# Shaping a minibinder for the Mvp1 PX domain

The starting design is an 85-residue helical minibinder set against the PX domain of the sorting nexin Mvp1 from Schizosaccharomyces pombe.

Target: TSFPASLEMNVDIDLEPSGYFFYRHNNYIISDSSNTREVLRRYSDFFWLHSYLMKKYPFRRVPLIPLKKFHFAKRNASTQNSFLEHRRQELSDFVNDLSHHPIFSNDEVVRVFFTEPNVF

Starting design: SKEIKRLRRIIAKKKAVIIELIREYFGKKDAEKIINMLRNAKTADEVVDVLQKVDELAGGKDVDDVKENLLMLILVASKLDKALQ

Predicted structure:
Amino acid sequence: TSFPASLEMNVDIDLEPSGYFFYRHNNYIISDSSNTREVLRRYSDFFWLHSYLMKKYPFRRVPLIPLKKFHFAKRNASTQNSFLEHRRQELSDFVNDLSHHPIFSNDEVVRVFFTEPNVF
Amino acid sequence: SKEIKRLRRIIAKKKAVIIELIREYFGKKDAEKIINMLRNAKTADEVVDVLQKVDELAGGKDVDDVKENLLMLILVASKLDKALQ
Repeated sequence: TSFPASLEMNVDIDLEPSGYFFYRHNNYIISDSSNTREVLRRYSDFFWLHSYLMKKYPFRRVPLIPLKKFHFAKRNASTQNSFLEHRRQELSDFVNDLSHHPIFSNDEVVRVFFTEPNVF
Repeated sequence: SKEIKRLRRIIAKKKAVIIELIREYFGKKDAEKIINMLRNAKTADEVVDVLQKVDELAGGKDVDDVKENLLMLILVASKLDKALQ
């Protein structure tokens, strides 16, 4: 098949999560430029998806995800915010790499990850 | 303004969650020390001081849940600091 239509994807940090238990984890909001729907994912959901792809496609280059832990090299808010923004950007790059990839963009688990709020 | 009120509400909610996490991960004496610092923190840089105290008192223990929540609080506090300028 031909390349799927490209979508620009956004990964944003969720500042106002609902529910006390969901608030204990940092959530990311995944959306695209053509869609009013948003899905919430935690870092562990991205880690799971990456692991799934590595297992299913052992001979393909799976896009990288950021490491779970931050390195605390500096002692001010600006530096700490830069690390958090870098993590967001790397997750955004991962999502966009998947959405533009001829094989991964057609994977049903990947499509569900981008679109279905209640399955992860 | 509406944005300042929104940010203050988010900060209050995040502090409450972080306080619960601190009590889960630290002994009573250490937890109260960190909680007192957090309650008195008004600026993003003051929240960074809390994060550094958490790291110091953890002594190598895995307290990532506390640290990640503090990182988010630092971000929100930075937005409030900017809005108040």

Residues are the binder's unless marked as the target's. Helix 4 lays Leu71, Met72 and Leu75 across a hydrophobic surface that includes target Ile13, Leu15, Phe70 and Leu84. Helix 1 forms salt bridges with target Glu16 and Arg24, while helix 3 lies near target Phe72 and Ala77.

All structures and effects on binding here are computed by a prediction model, not measured. Each mutant is made from, and compared with, the best design so far, called the incumbent.

## D45W

What does tryptophan do in place of this helix 3 aspartate?

Result: The mutant is predicted to bind far worse. Asp45 hydrogen-bonds to the backbone of target Ala77, whereas tryptophan only rests against that residue. The polar anchor probably matters more than added bulk.

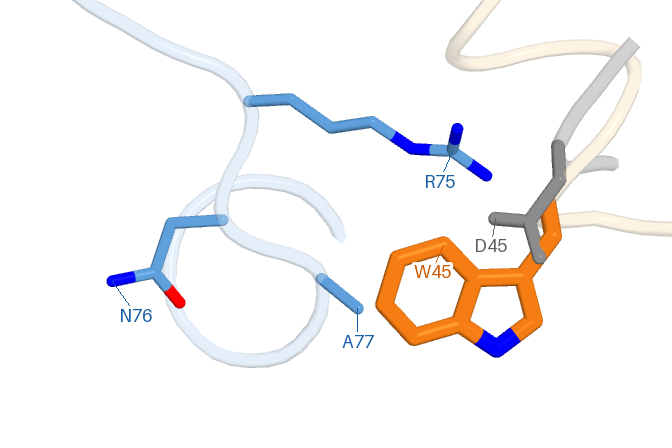
D45W near target Arg75, Asn76 and Ala77, with the old side chain gray, the new one orange and target residues blue. Here and below, any dashes link polar atoms that lie close in one sampled model; the description keeps to bonds found in a majority of the models.

## D55E and E68D

What follows from lengthening an acid on helix 3 and shortening one on helix 4?

Result: Predicted binding is better, and this mutant becomes the incumbent. Glu55 grazes target Phe70 and Phe72, where aspartate had no steady contact. Asp68 keeps the salt bridge to target Arg87 but loses a backbone hydrogen bond to target Asn26. Other salt bridges rearrange, and neither change can be credited alone.

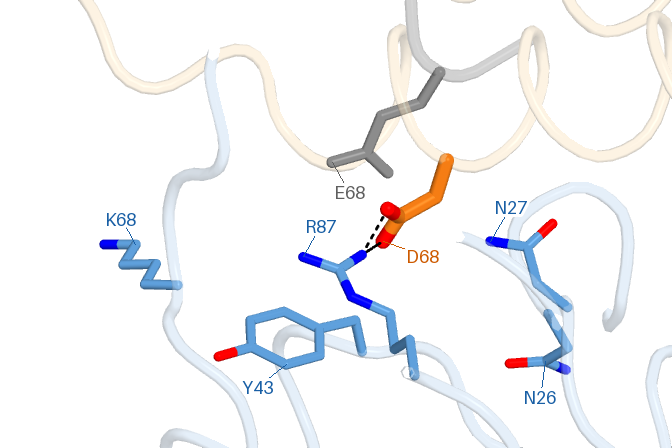
E68D with target Asn26, Lys68 and Arg87.

## L75Y

How does an aromatic side chain fare at this helix 4 position?

Result: It is predicted to bind worse. Tyrosine retains leucine's contacts with target Leu15, Asn81 and Leu84 and adds target Ile13, but the Asp68 bridge to target Arg87 disappears. The larger ring may unsettle the helix.

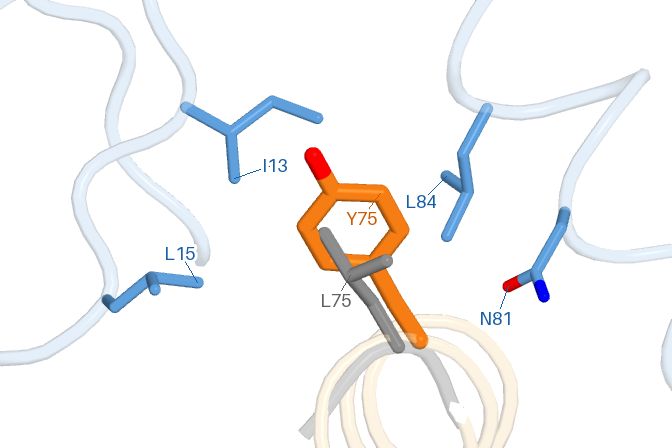
L75Y among target Ile13, Leu15, Asn81 and Leu84.

## L51I and E55L

What happens when helix 3 presents isoleucine and leucine here?

Result: The pair is predicted to bind worse. Both new side chains settle against target Phe72, replacing glancing contacts. Salt bridges to target Arg24, Lys68 and Arg87 are lost, which may outweigh the hydrophobic gain.

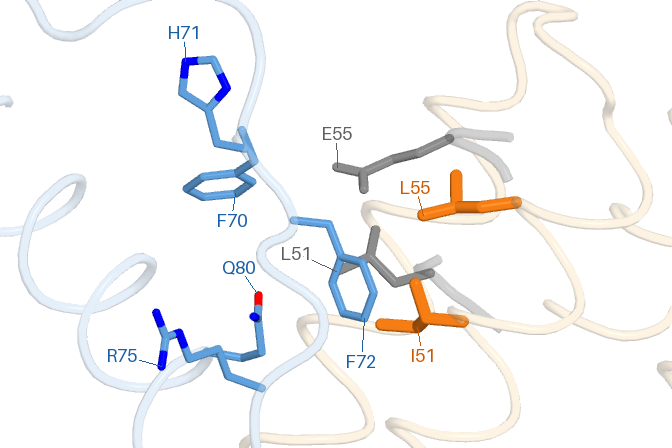
L51I and E55L near target Phe70, Phe72 and Gln80.

## E24D and I74M

How do a shorter acid on helix 1 and a methionine on helix 4 perform?

Result: Far worse binding is predicted. Asp24 loses glutamate's salt bridge to target Arg24, presumably for lack of reach. Met74 keeps isoleucine's contacts with target Ala77 and Gln80 and extends to target Asn81. Either change could be responsible.

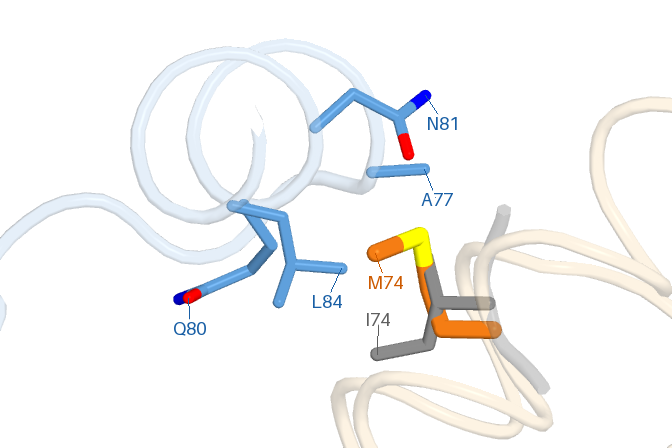
I74M beside target Ala77, Gln80 and Asn81.

## K14R

What comes of exchanging one positive side chain for another on helix 1?

Result: The mutant is predicted to bind better and takes over as the incumbent. Lysine simply leans on target Leu15. Arginine hydrogen-bonds to target Asn27 and the backbone of target Asp14 and Leu15, and touches target Pro17. Its branched guanidinium group likely suits this loop by serving several acceptors at once.

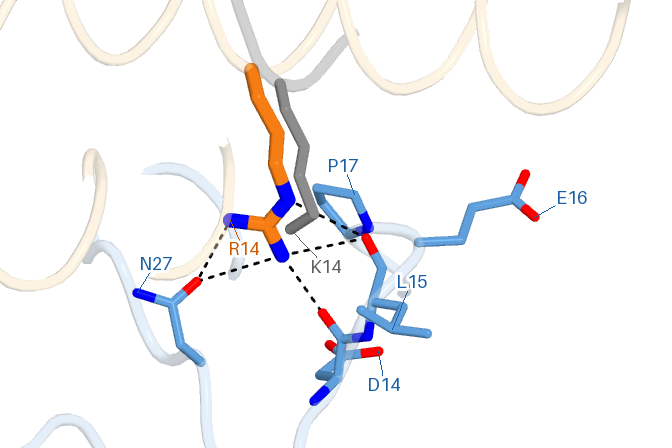
K14R with target Asp14, Leu15, Pro17 and Asn27.

## L51I and D62W

What does isoleucine on helix 3 do alongside tryptophan in the following loop?

Result: This combination is predicted to bind worse. Ile51 again meets target Phe72. Trp62 trades aspartate's salt bridge to target Lys68 for contact with target Tyr43, Ser44 and Phe47, and Glu55 loses its bridge to target Arg75. The cost cannot be assigned to one change.

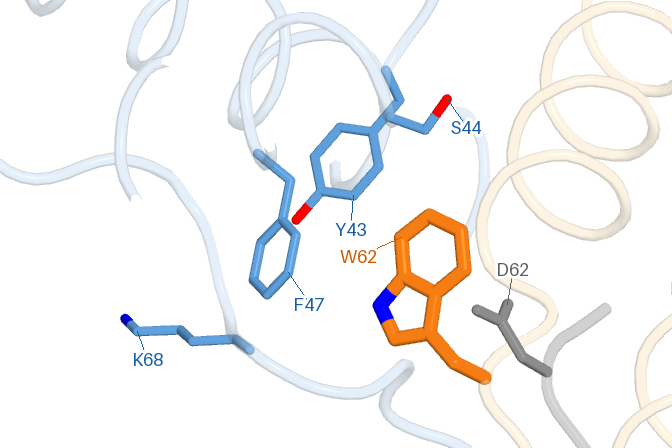
D62W near target Tyr43, Ser44, Phe47 and Lys68.

## M72F

How does phenylalanine compare with methionine in the middle of helix 4?

Result: Predicted binding is worse. Both side chains touch target Ile13, Asn27, Tyr28 and Leu84, so the contacts offer little explanation. Flexible methionine may fit this pocket more comfortably than a rigid ring.

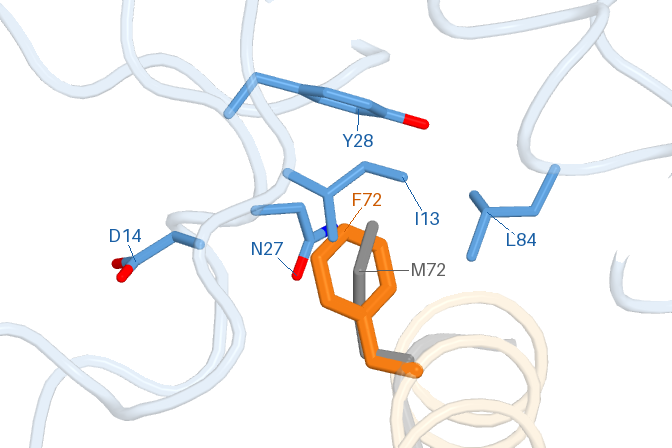
M72F among target Ile13, Asn27, Tyr28 and Leu84.

## A44R and D65F

What is the effect of arginine on helix 3 with phenylalanine on helix 4?

Result: The mutant is predicted to bind far worse, and the model cannot place it reliably. In the incumbent, Ala44 skims target Ala77 and Asp65 forms a salt bridge with target Arg42. Crowding or the missing charge could contribute, but the new contacts are unknown.

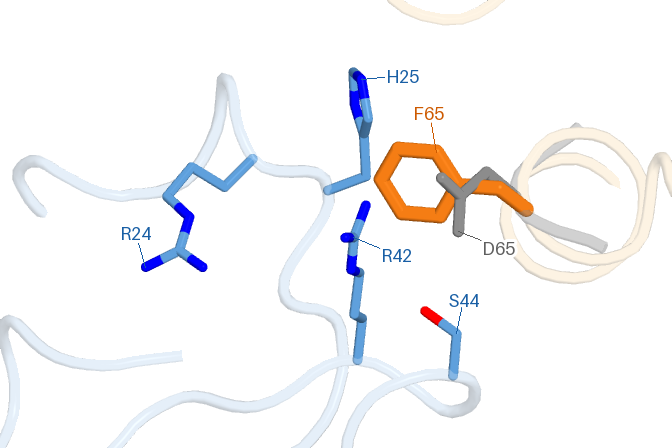
D65F overlaid on the incumbent's pose, near target Arg42 and Ser44.

## M72G

What happens if position 72 has no side chain?

Result: Binding is predicted to be far worse. Glycine gives up methionine's pocket and only brushes target Asn26, while Arg14 loses its hydrogen bond to target Asn27. An empty pocket and a floppier helix are plausible causes.

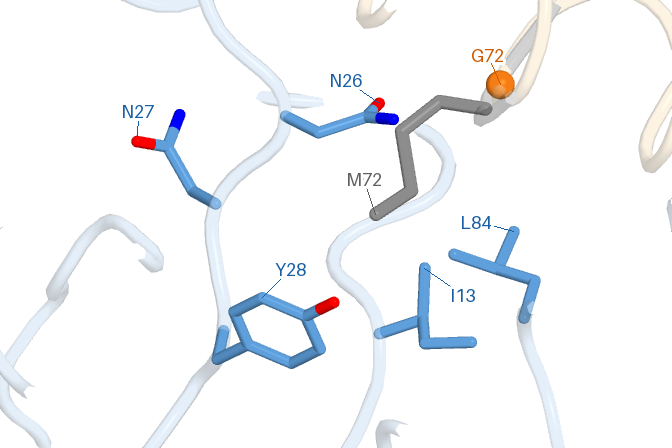
M72G with target Ile13, Asn26, Tyr28 and Leu84.

## L75Y with Arg14 in place

How does tyrosine at position 75 fare in the current incumbent?

Result: Once more, it is predicted to bind worse. Tyrosine keeps target Leu15 and Leu84 but exchanges target Ile13 for target Asn81. Together, the tyrosine mutants suggest that this site prefers a smaller, wholly nonpolar side chain.

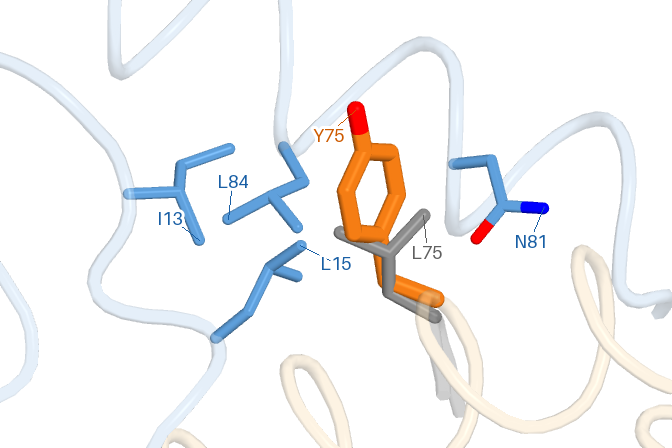
L75Y beside target Ile13, Leu15, Asn81 and Leu84.

## V76I

What does one extra methyl group do on helix 4?

Result: The mutant is predicted to bind far worse. Isoleucine presses against target Leu15, which valine only grazes, and Arg14 loses target Pro17 and Asn27. The added bulk may displace helix 1.

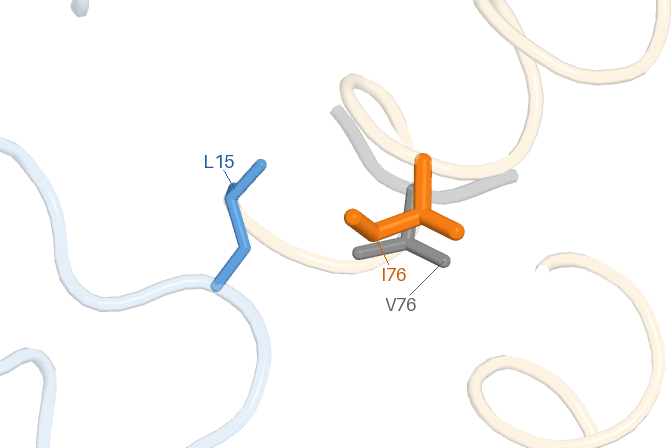
V76I next to target Leu15.

## E55W

How does tryptophan compare with glutamate at position 55?

Result: Predicted binding is about the same, and the incumbent stays. The salt bridge to target Arg75 gives way to slight contact with target Phe70, suggesting that this bridge is dispensable.

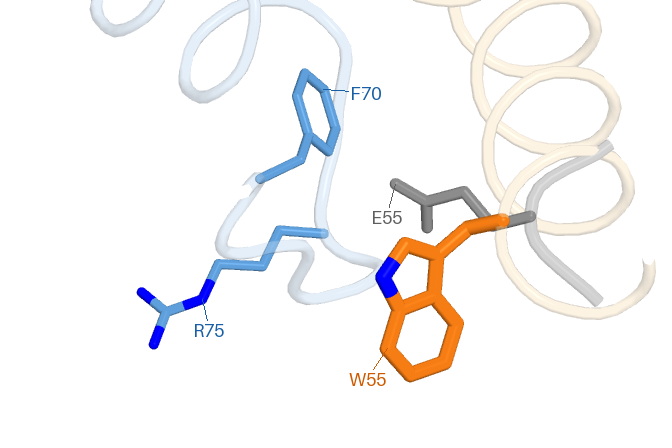
E55W with target Phe70 and Arg75.

## I74F

What follows from putting a ring at position 74?

Result: Far worse binding is predicted. Phenylalanine adds target Phe72 and Asn76 to isoleucine's contacts, but the binder shifts and Asp45 loses its hydrogen bond to target Ala77. The ring seems too large for the original pose.

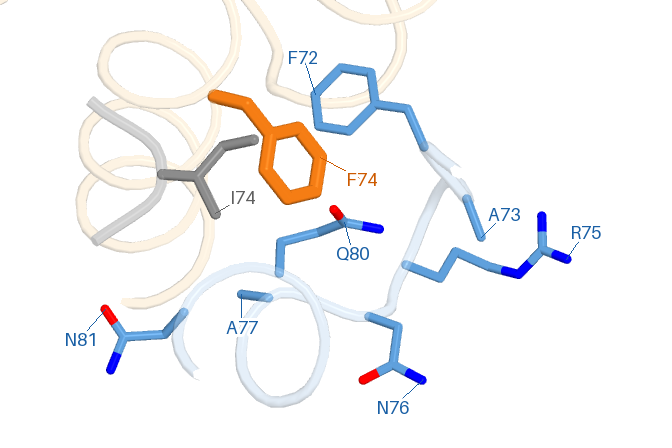
I74F among target Phe72, Asn76, Ala77 and Gln80.

## Q52E

What does a negative charge do at this helix 3 position?

Result: The mutant is predicted to bind about equally well and is not kept. Like glutamine, glutamate lies against target Arg75 without forming a salt bridge.

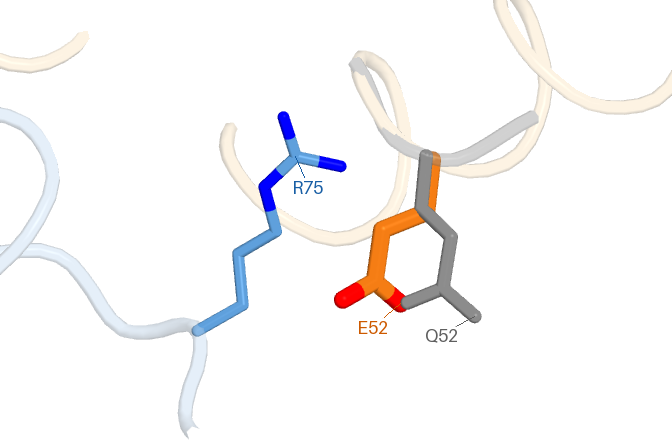
Q52E beside target Arg75.

## L51G

What happens when this helix 3 leucine becomes glycine?

Result: The mutant is predicted to bind better and becomes the incumbent. Leucine only skims target Phe70 and Gln80, and glycine only skims target Phe72. However, Gln52 gains contact with target Phe72 and Lys74, so removing bulk may let this target loop settle closer.

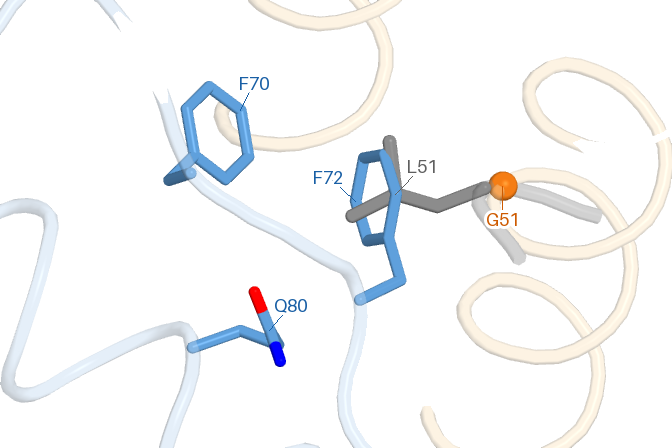
L51G near target Phe70, Phe72 and Gln80.

## The final design

The best design carries K14R, L51G, D55E and E68D. It is predicted to bind far better than the starting design, with a confidently modelled interface.

Final design: SKEIKRLRRIIAKRKAVIIELIREYFGKKDAEKIINMLRNAKTADEVVDVGQKVEELAGGKDVDDVKDNLLMLILVASKLDKALQ

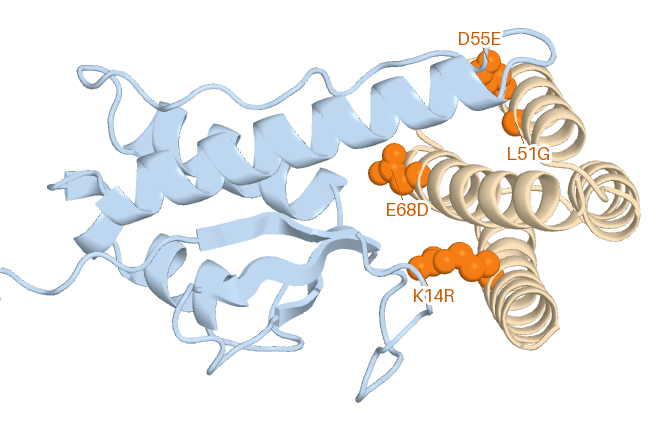
The final complex, with the target pale blue, the binder pale orange and side chains that differ from the start as orange spheres.

## What this target wants

The predictions favor aliphatic side chains along helix 4. Met72 fills the pocket at target Ile13 and Tyr28, Leu75 covers target Leu15 and Leu84, and Ile74 meets target Ala77 and Gln80. Leu71, never varied, contacts target Phe70 and Phe83.

Around this core, they favor Arg14 for hydrogen bonds to the loop at target Asp14 and Leu15, and Asp45 for the backbone of target Ala77. Asp65 and Asp68 pair with target Arg42 and Arg87, though neither was changed alone. Glycine is favored at position 51, while positions 52 and 55 tolerate some variation.

The predictions argue against rings at positions 45, 72, 74 and 75, emptying position 72, and enlarging Val76. On this surface, extra contact often comes at the expense of polar interactions elsewhere.